Researcher: The target is a restriction endonuclease domain-containing protein from unclassified Gemmatimonadota, possibly a single domain of it: MAGMRWARLQEDVDCKLRRGAWYRVTHVAGLEAIVDVNRRPLAVPSYVIEIVSTPPHTWTVVPQRHGGARLAAELGPRYGVCPSCRHRARLEERARAMTCTRCKGRFDIAWDEDYLGDG

The starting design is an antibody Fv: VH: EVQLVESGGGLVQPGGSLRLSCAASGFPFRAYWMNWVRQAPGKGLEWVGEIRSELDSYTTHYAESVKGRFTISRDDSKNSLYLQMNSLKTEDTAVYYCARLLAPYPIFNGFKFFIDPWGQGTTVTVSS VL: DIVMTQTPLSLSVTPGQPASISCKSSQSLVKYKNYNFLNWVLQKPGQSPQRLIYEASNRDSGVPDRFSGSGSGTDFTLKISRVEAEDVGVYYCMQTLGRLTFGQGTKLEIK

This is the structural model for those sequences.
């Protein structure tokens, strides 16, 4: 675990990283980080990602964006992204925690985080 | 040590063809987008084109001055970048450099950060 | 394409004196939370280009603090507080917002 890092998008931008999803970081140097995306490396600017050194353990609450009509119909006006397997799931309103149907992990929901705020 | 080494330059007649190579070492080449930039004698820098990473399906883009004549490719297993130049013109005479850039490209439609180093360059001379 | 205009195109400076180079873009280079997609590179005689300043004002690793960048949007400036002999070369601004484009270059010489 020492030296391990994880990254999540901190800008609301279109790219190959899923909004709300955590990815392993294999290298960090100044302006750049190398992120592992499905076993393929991607070099990204450091300013578009949040990097943490503690394993992520909460569902990210992601607000819906324009162009996501199918996702909005399926998951609602905002949805959860599993910190372990990146699965998108409908949030249980008023729930403190939720079990991922894909990986079976149970994680608290980061309701108060205001991830990617209205911007 | 991070290095980019260009090769394949030379003297060629107008209408001819030439293939340039860029050998990369010391960094995870497949994670980066790659570019060709050139500099005519006594002139400034001019972007030639780009090739993106595998995650972007190796998509390429070119300057209007070379579109249709030049082709950029890469071989990630060999850490190599290539520039195939066809139908060469005297105005293509230049030192050609390869340079690496950060992804993600689609965020800003052409947002790129050059990361030092650039390669040392290889000289192409097109004259009759 | 975004047009980059540098002034002056040539600059002759007595050692120890300041130098200033201007770069203007045909459209704003500011995007996403005030990031300026403007860089400065130096090409010393017989060498390949090297990055000096990224995001308008940040010095790259190993660049002396006598180099400073400023500006935002469409107007940018590179300053050298005290020119030294090793600073000779051609300075380019370049933008990375769209397709890479470069200023015409400013040749710095020592008097």
């Amino acid at each position: 675990m020492a030296g391990m890092r994880w990254a999540r998008l901190q800008e609301d931008v279109d790219c190959k990283l899923r909004r709300g999803a955590w990815y392993r970081v294999t290298h960090v140097a100044g302006l750049e980080a190398i992120v592992d995306v499905n076993r393929r490396p991607l070099a990204v600017p450091s300013y578009v990602i949040e990097i943490v050194s503690t394993p992520p353990h909460t569902w990210t609450v992601v607000p819906q964006r324009h162009g996501g009509a199918r996702l909005a119909a399926e998951l609602g006006p905002r949805y959860g992204v599993c910190p372990s397997c990146r699965h998108r799931a409908r949030l249980e309103e008023r729930a403190r925690a939720m079990t991922c149907t894909r990986c079976k992990g149970r994680f608290d929901i980061a309701w108060d985080e205001d991830y990617l705020g209205d911007g | 040590e991070v290095q980019l080494v260009e090769s394949g330059g030379g003297l060629v007649q107008p209408g001819g063809s030439l293939r340039l190579s860029c050998a990369a070492s010391g960094f995870p080449f497949r994670a980066y987008w790659m570019n060709w930039v050139r500099q005519a004698p006594g002139k400034g820098l001019e972007w030639v084109g780009e090739i993106r990473s595998e995650l972007d399906s190796y998509t390429t883009h070119y300057a209007e001055s070379v579109k249709g004549r030049f082709t950029i490719s890469r071989d990630d297993s060999k850490n190599s970048l290539y520039l195939q130049m066809n139908s060469l013109k005297t105005e293509d005479t230049a030192v050609y450099y390869c340079a690496r850039l950060l992804a993600p490209y689609p965020i800003f439609n052409g947002f790129k950060f050059f990361i030092d180093p650039w390669g040392q360059g290889t000289t192409v001379t097109v004259s009759s | 394409d975004i047009v980059m205009t540098q002034t002056p195109l040539s600059l002759s400076v007595t050692p120890g004196q300041p130098a200033s180079i201007s770069c203007k873009s045909s459209q704003s280079l500011v995007k996403y939370k005030n990031y300026n997609f403007l860089n400065w590179v130096l090409q010393k005689p017989g060498q390949s280009p090297q990055r000096l300043i990224y995001e308008a004002s940040n010095r790259d690793s190993g660049v002396p603090d006598r180099f400073s960048g400023s500006g935002s949007g469409t107007d940018f400036t590179l300053k050298i507080s005290r020119v030294e002999a090793e600073d000779v070369g051609v300075y380019y601004c370049m933008q990375t917002l769209g397709r890479l484009t470069f200023g015409q270059g400013t040749k710095l010489e020592i008097k």

Where does it sit?

Modeller: It lies along the target strand from R40 to P45, reaching neighbouring strands, the loop around D14 and helical Y47. Antibody residues carry HC or LC for heavy or light chain, numbered sequentially along each; residues without a prefix are the target's. HC A31 and HC A103 form backbone hydrogen bonds with the strand, and HC L102 rests against it. The binding effects described here are computational estimates that experiments would have to confirm.

Researcher: What happens with HC A31W, HC E54W and LC Y32N together?

Modeller: Predicted binding is weaker than for the starting design. Originally, HC A31 in CDR-H1 fits against I34, P41 and L42, HC E54 in CDR-H2 meets R40, and LC Y32 in CDR-L1 touches V13. Tryptophan may crowd the strand, but the variant cannot be placed reliably, and no single swap can be blamed.

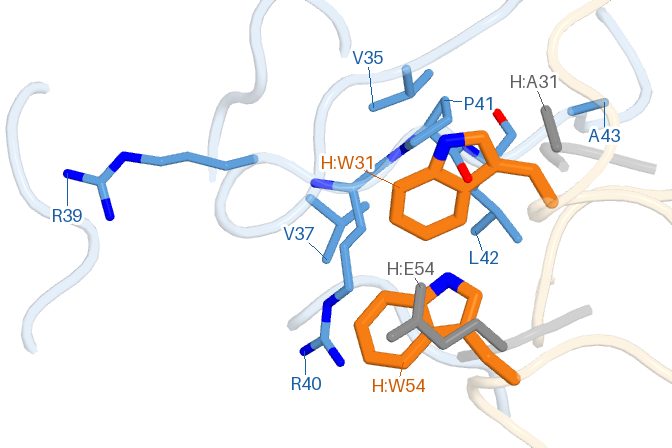
HC A31W and HC E54W are overlaid on the earlier pose near R40, P41 and L42, with old side chains gray, new ones orange and target residues blue. Only one of the repeated predictions is pictured each time, with dashes for its possible hydrogen bonds; the text counts only contacts that most of the models share.

Researcher: How about HC D56P, HC L102Y and LC Y35L?

Modeller: This combination also weakens predicted binding. Before the swaps, HC D56 grazes K16, HC L102 in CDR-H3 lies against E32, A43, V44 and P45, and LC Y35 meets Y47. The new contacts are uncertain. Proline could constrain CDR-H2, or tyrosine could be too large for the leucine's place.

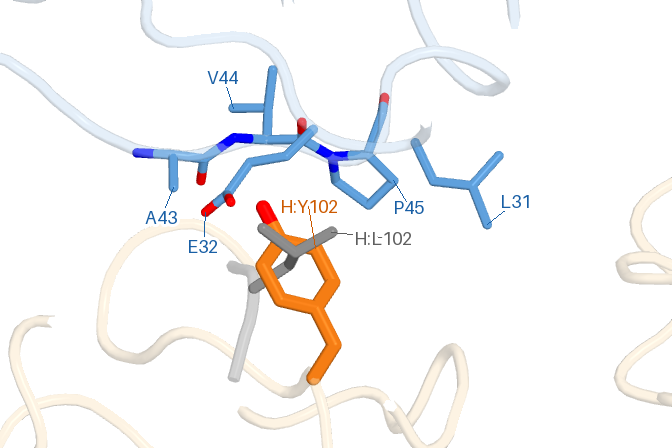
HC L102Y is shown with target E32, A43, V44 and P45.

Researcher: And HC P104A alone?

Modeller: Predicted binding is much stronger, making this the best design so far. The CDR-H3 proline presses against C15, V44 and P45, whereas alanine only brushes V13, D14, C15, P45 and V48. Elsewhere, HC I115 gains contact with E32, and HC A103 loses its packing against L42. Lighter contact does not itself explain the gain; removing the rigid ring may let the loop settle with less strain.

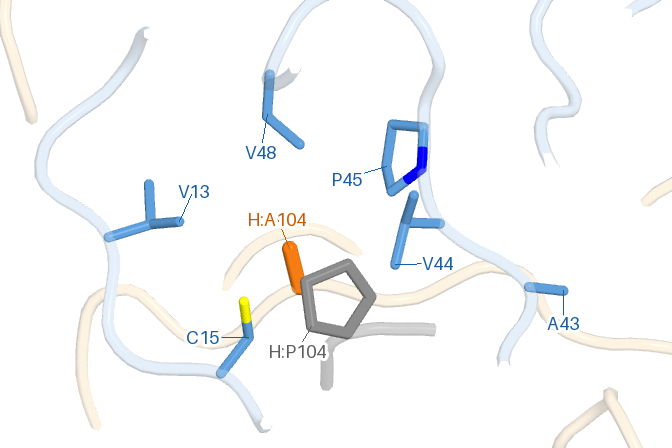
HC P104A appears among target C15, V44, P45 and V48.

Researcher: With that alanine kept, what do HC L102N, HC Y105F and HC F113P do?

Modeller: They make predicted binding much weaker, leaving no dependable pose. All lie in CDR-H3, where HC L102 covers the strand, HC Y105 touches D14, and HC F113 lies against P45 and Y47. Losing the leucine and the aromatic ring at HC 113 plausibly strips away hydrophobic packing, though the effects are not separated here.

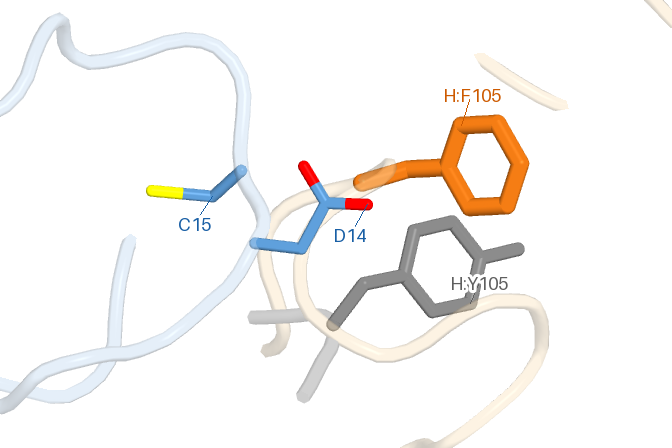
HC Y105F is superimposed on the earlier pose beside target D14 and C15.

Researcher: What about HC R30Y, HC L102F and HC P106K?

Modeller: Expected binding is far weaker. In the best design so far, HC R30 touches P41, HC L102 sits on the strand, and HC P106 skims V13 and D14. The variant's placement is unresolved. Phenylalanine is hydrophobic, but its flat ring may fit poorly where a branched leucine sits, and either accompanying swap could also contribute.

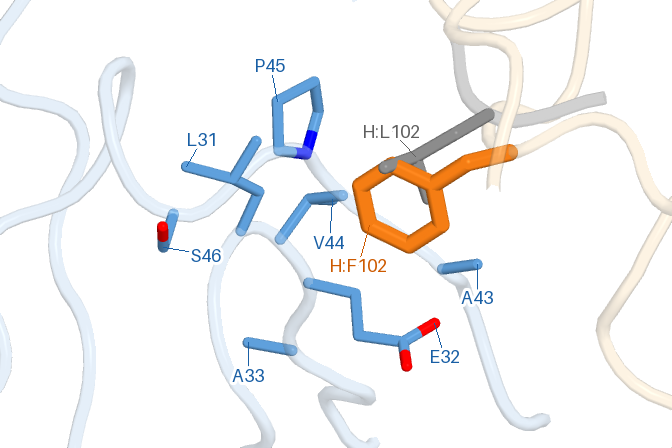
HC L102F is drawn near target E32, A43, V44 and P45.

Researcher: How does the variant with HC L55V, HC Y105R and HC F113Y fare?

Modeller: Its predicted binding is stronger, and all three swaps join HC P104A in the best design so far. Valine at HC 55 keeps the leucine's contacts with V37, R40 and L42 and adds K16. HC R105 still lies against D14 and adds a backbone hydrogen bond to it, while HC Y113 retains P45 and Y47.

Nearby, HC R52 gains a salt bridge to D14, HC A103 regains L42, and HC A104 settles against C15. HC A31 and HC Y32 lose I34, and HC F111 loses Y47. Closer engagement of the acidic loop may outweigh those losses, but this comparison cannot divide the credit.

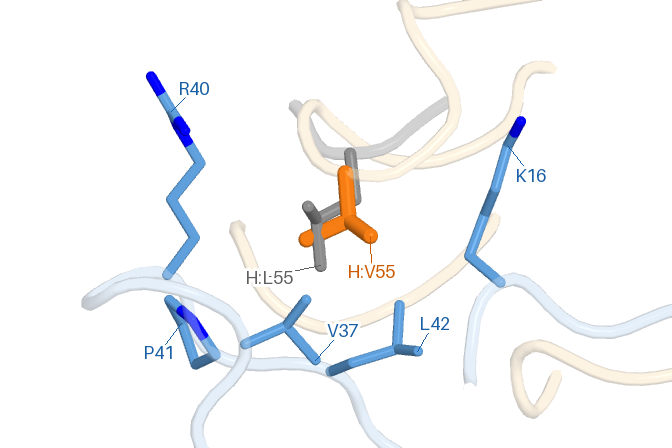
HC L55V is shown among target K16, V37, R40 and L42.

Researcher: From there, what does HC V55I do?

Modeller: Predicted binding becomes much weaker. Isoleucine touches K16, V37, R40 and L42 just as valine does, so the contacts do not explain it. The space may be tight for an extra carbon, which would be consistent with valine replacing leucine in the preceding variant.

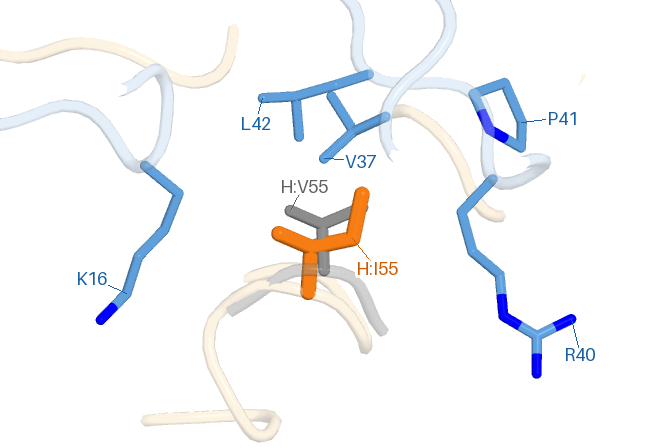
HC V55I appears beside target K16, V37, R40 and L42.

Researcher: And the neighbouring swap, HC D56Y?

Modeller: Binding is predicted to be far weaker. The aspartate lies against K16, where a small acidic side chain suits the positive lysine. Tyrosine removes that charge and adds bulk, and either might matter, but its contacts cannot be assigned with confidence.

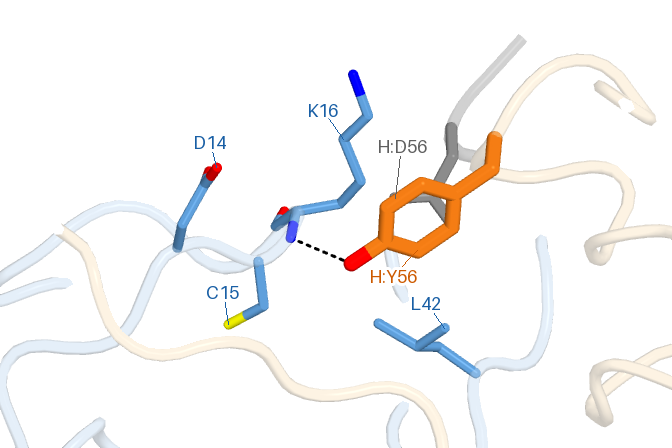
HC D56Y is drawn with target D14, C15, K16 and L42.

Researcher: What follows from HC A31Q, LC Y32V and LC Y35V?

Modeller: Much weaker predicted binding follows, with no trustworthy placement. HC A31 normally tucks against P41 and L42 while its backbone bonds to A43. LC Y32 covers E11 and V13, and LC Y35 meets Y47. Glutamine might crowd the strand, as suggested for tryptophan, while the valines may fall short of surfaces the tyrosines reach.

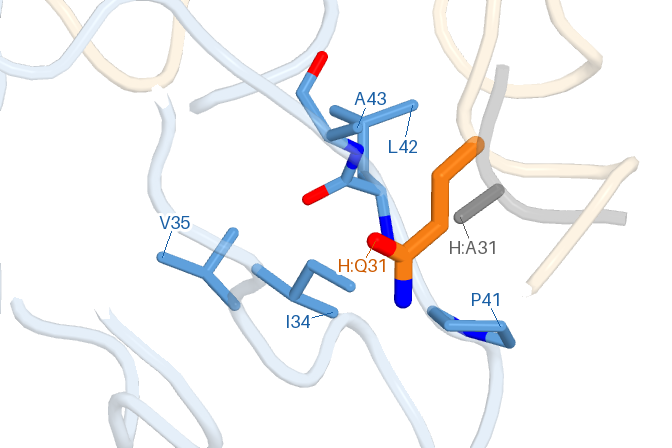
HC A31Q is laid over the earlier pose near target I34, P41, L42 and A43.

Researcher: What does HC L102N do by itself?

Modeller: That swap alone makes computed binding much weaker. Leucine spans E32, A43, V44 and P45, a mostly nonpolar patch. Asparagine's position is uncertain, but its polar amide would probably cover that patch poorly. Together with the tyrosine and phenylalanine variants, this suggests that both hydrophobicity and shape matter.

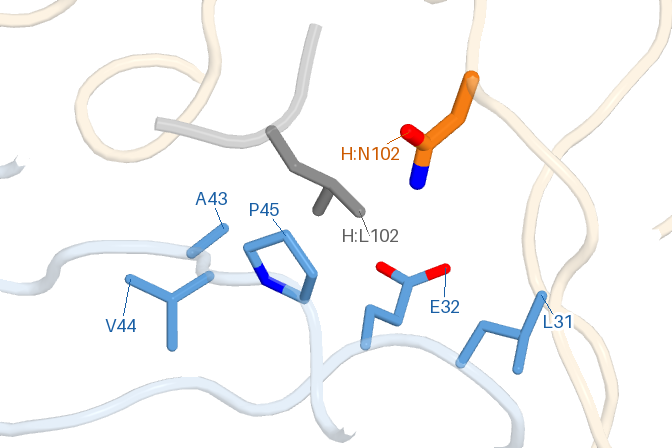
HC L102N is overlaid on the earlier pose with target E32, A43, V44 and P45.

Researcher: How about HC R30K, HC I107L and LC Y35N?

Modeller: Modelled binding is weaker. Lysine at HC 30 keeps P41 and avoids the arginine's close approach to positively charged R40. HC L107 keeps D12, V13 and D14, LC N35 still meets Y47, and HC Y32 gains packing against E32. These contacts leave the decline unexplained: keeping the same neighbours need not mean fitting them equally well.

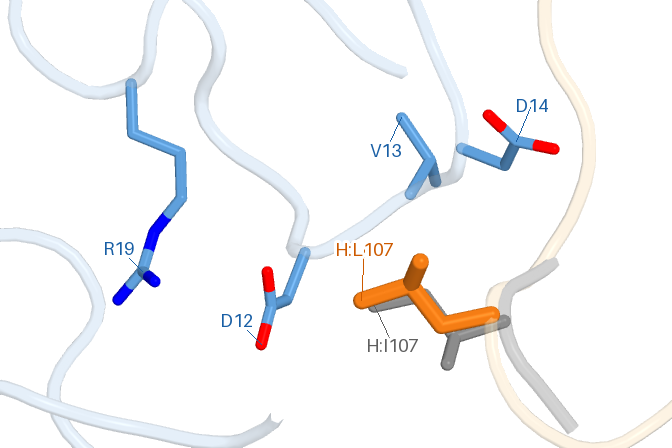
HC I107L is shown near target D12, V13, D14 and R19.

Researcher: What if HC R105Y restores the original tyrosine?

Modeller: Predicted binding is weaker than with arginine. The backbone hydrogen bond to D14 survives, but the packing against D14 goes, as do the HC R52 salt bridge and the contact between HC A104 and C15. HC A31 regains I34. This isolates a contribution from arginine, which may complement the acidic loop and help position its own neighbours.

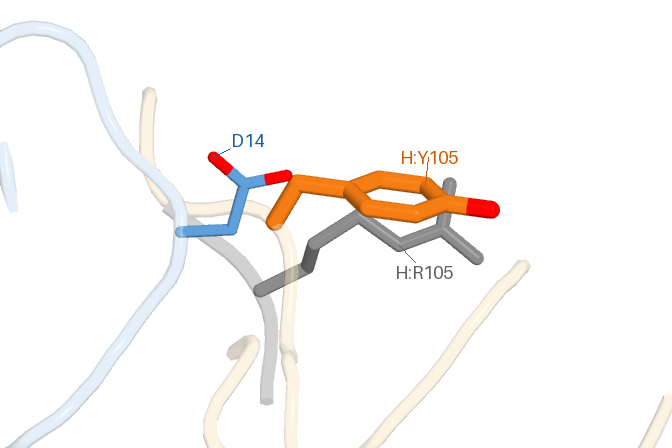
HC R105Y appears next to target D14.

Researcher: And HC E54Y, HC R105K and HC Y113F together?

Modeller: The prediction is much weaker binding, without a reliable pose. In the best design so far, HC E54 forms a salt bridge with R40, HC R105 engages D14, and HC Y113 covers P45 and Y47. Lysine preserves a charge and phenylalanine a ring, so losing the glutamate is a plausible cause, though it is not isolated.

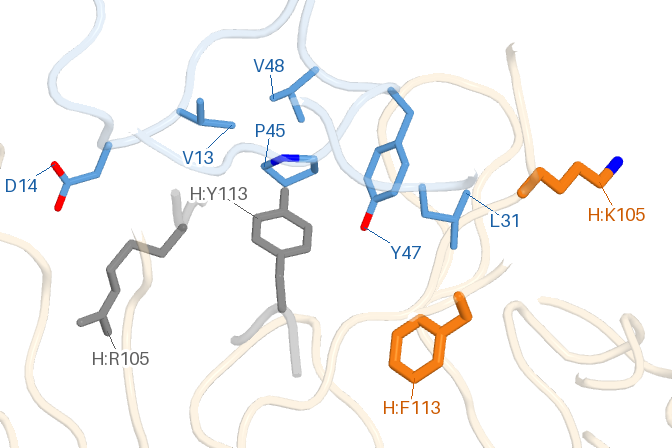
HC R105K and HC Y113F are superimposed on the earlier pose near target D14, P45 and Y47.

Researcher: What is the effect of HC S53I?

Modeller: It leaves predicted binding far weaker. Serine and isoleucine both only graze L42, but HC R52 loses its salt bridge to D14, HC V55 loses L42, and HC Y113 loses P45, which HC K112 now touches. The bulkier residue may shift CDR-H2 and disturb contacts beyond its own.

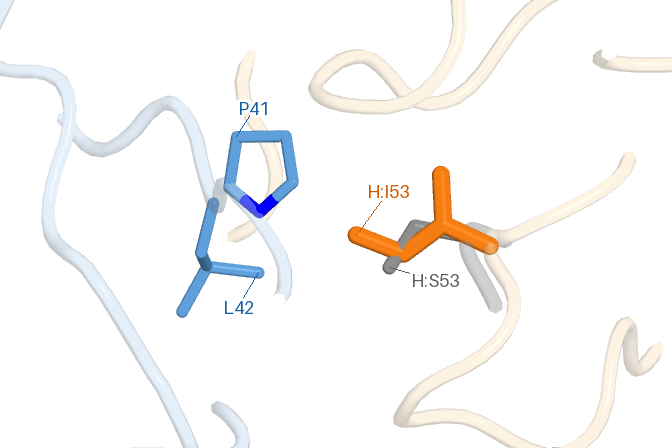
HC S53I is drawn beside target P41 and L42.

Researcher: Which design is best overall?

Modeller: The one carrying HC L55V, HC P104A, HC Y105R and HC F113Y. Its predicted binding is much stronger than the starting design's, and its interface is confidently modelled: VH: EVQLVESGGGLVQPGGSLRLSCAASGFPFRAYWMNWVRQAPGKGLEWVGEIRSEVDSYTTHYAESVKGRFTISRDDSKNSLYLQMNSLKTEDTAVYYCARLLAARPIFNGFKYFIDPWGQGTTVTVSS VL: DIVMTQTPLSLSVTPGQPASISCKSSQSLVKYKNYNFLNWVLQKPGQSPQRLIYEASNRDSGVPDRFSGSGSGTDFTLKISRVEAEDVGVYYCMQTLGRLTFGQGTKLEIK

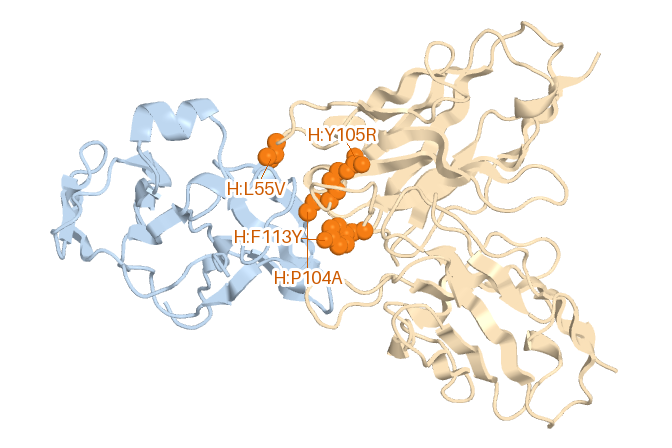
The whole complex shows the target in pale blue and the antibody in pale orange, with side chains that differ from the start as orange spheres.

Researcher: So what does this target want from a binder?

Modeller: Along the strand, the predictions favor alanines at HC 31 and HC 103, whose backbones bond to A43, leucine at HC 102, and alanine over proline at HC 104. Around it they favor complementary charges: HC R52 and HC R105 at D14, HC E54 at R40, and HC D56 beside K16. Compact HC S53 and HC V55 suit the approach to L42. Tyrosines at HC 113 and LC 35 cover Y47, while LC Y32 and HC I107 meet V13, though support for these comes only from combined swaps.

The clearest things to avoid are asparagine at HC 102, proline at HC 104, and added bulk at HC 53, HC 55 or HC 56. Large residues at HC 31 and aromatics at HC 54 or HC 102 also look unfavorable, with less certainty.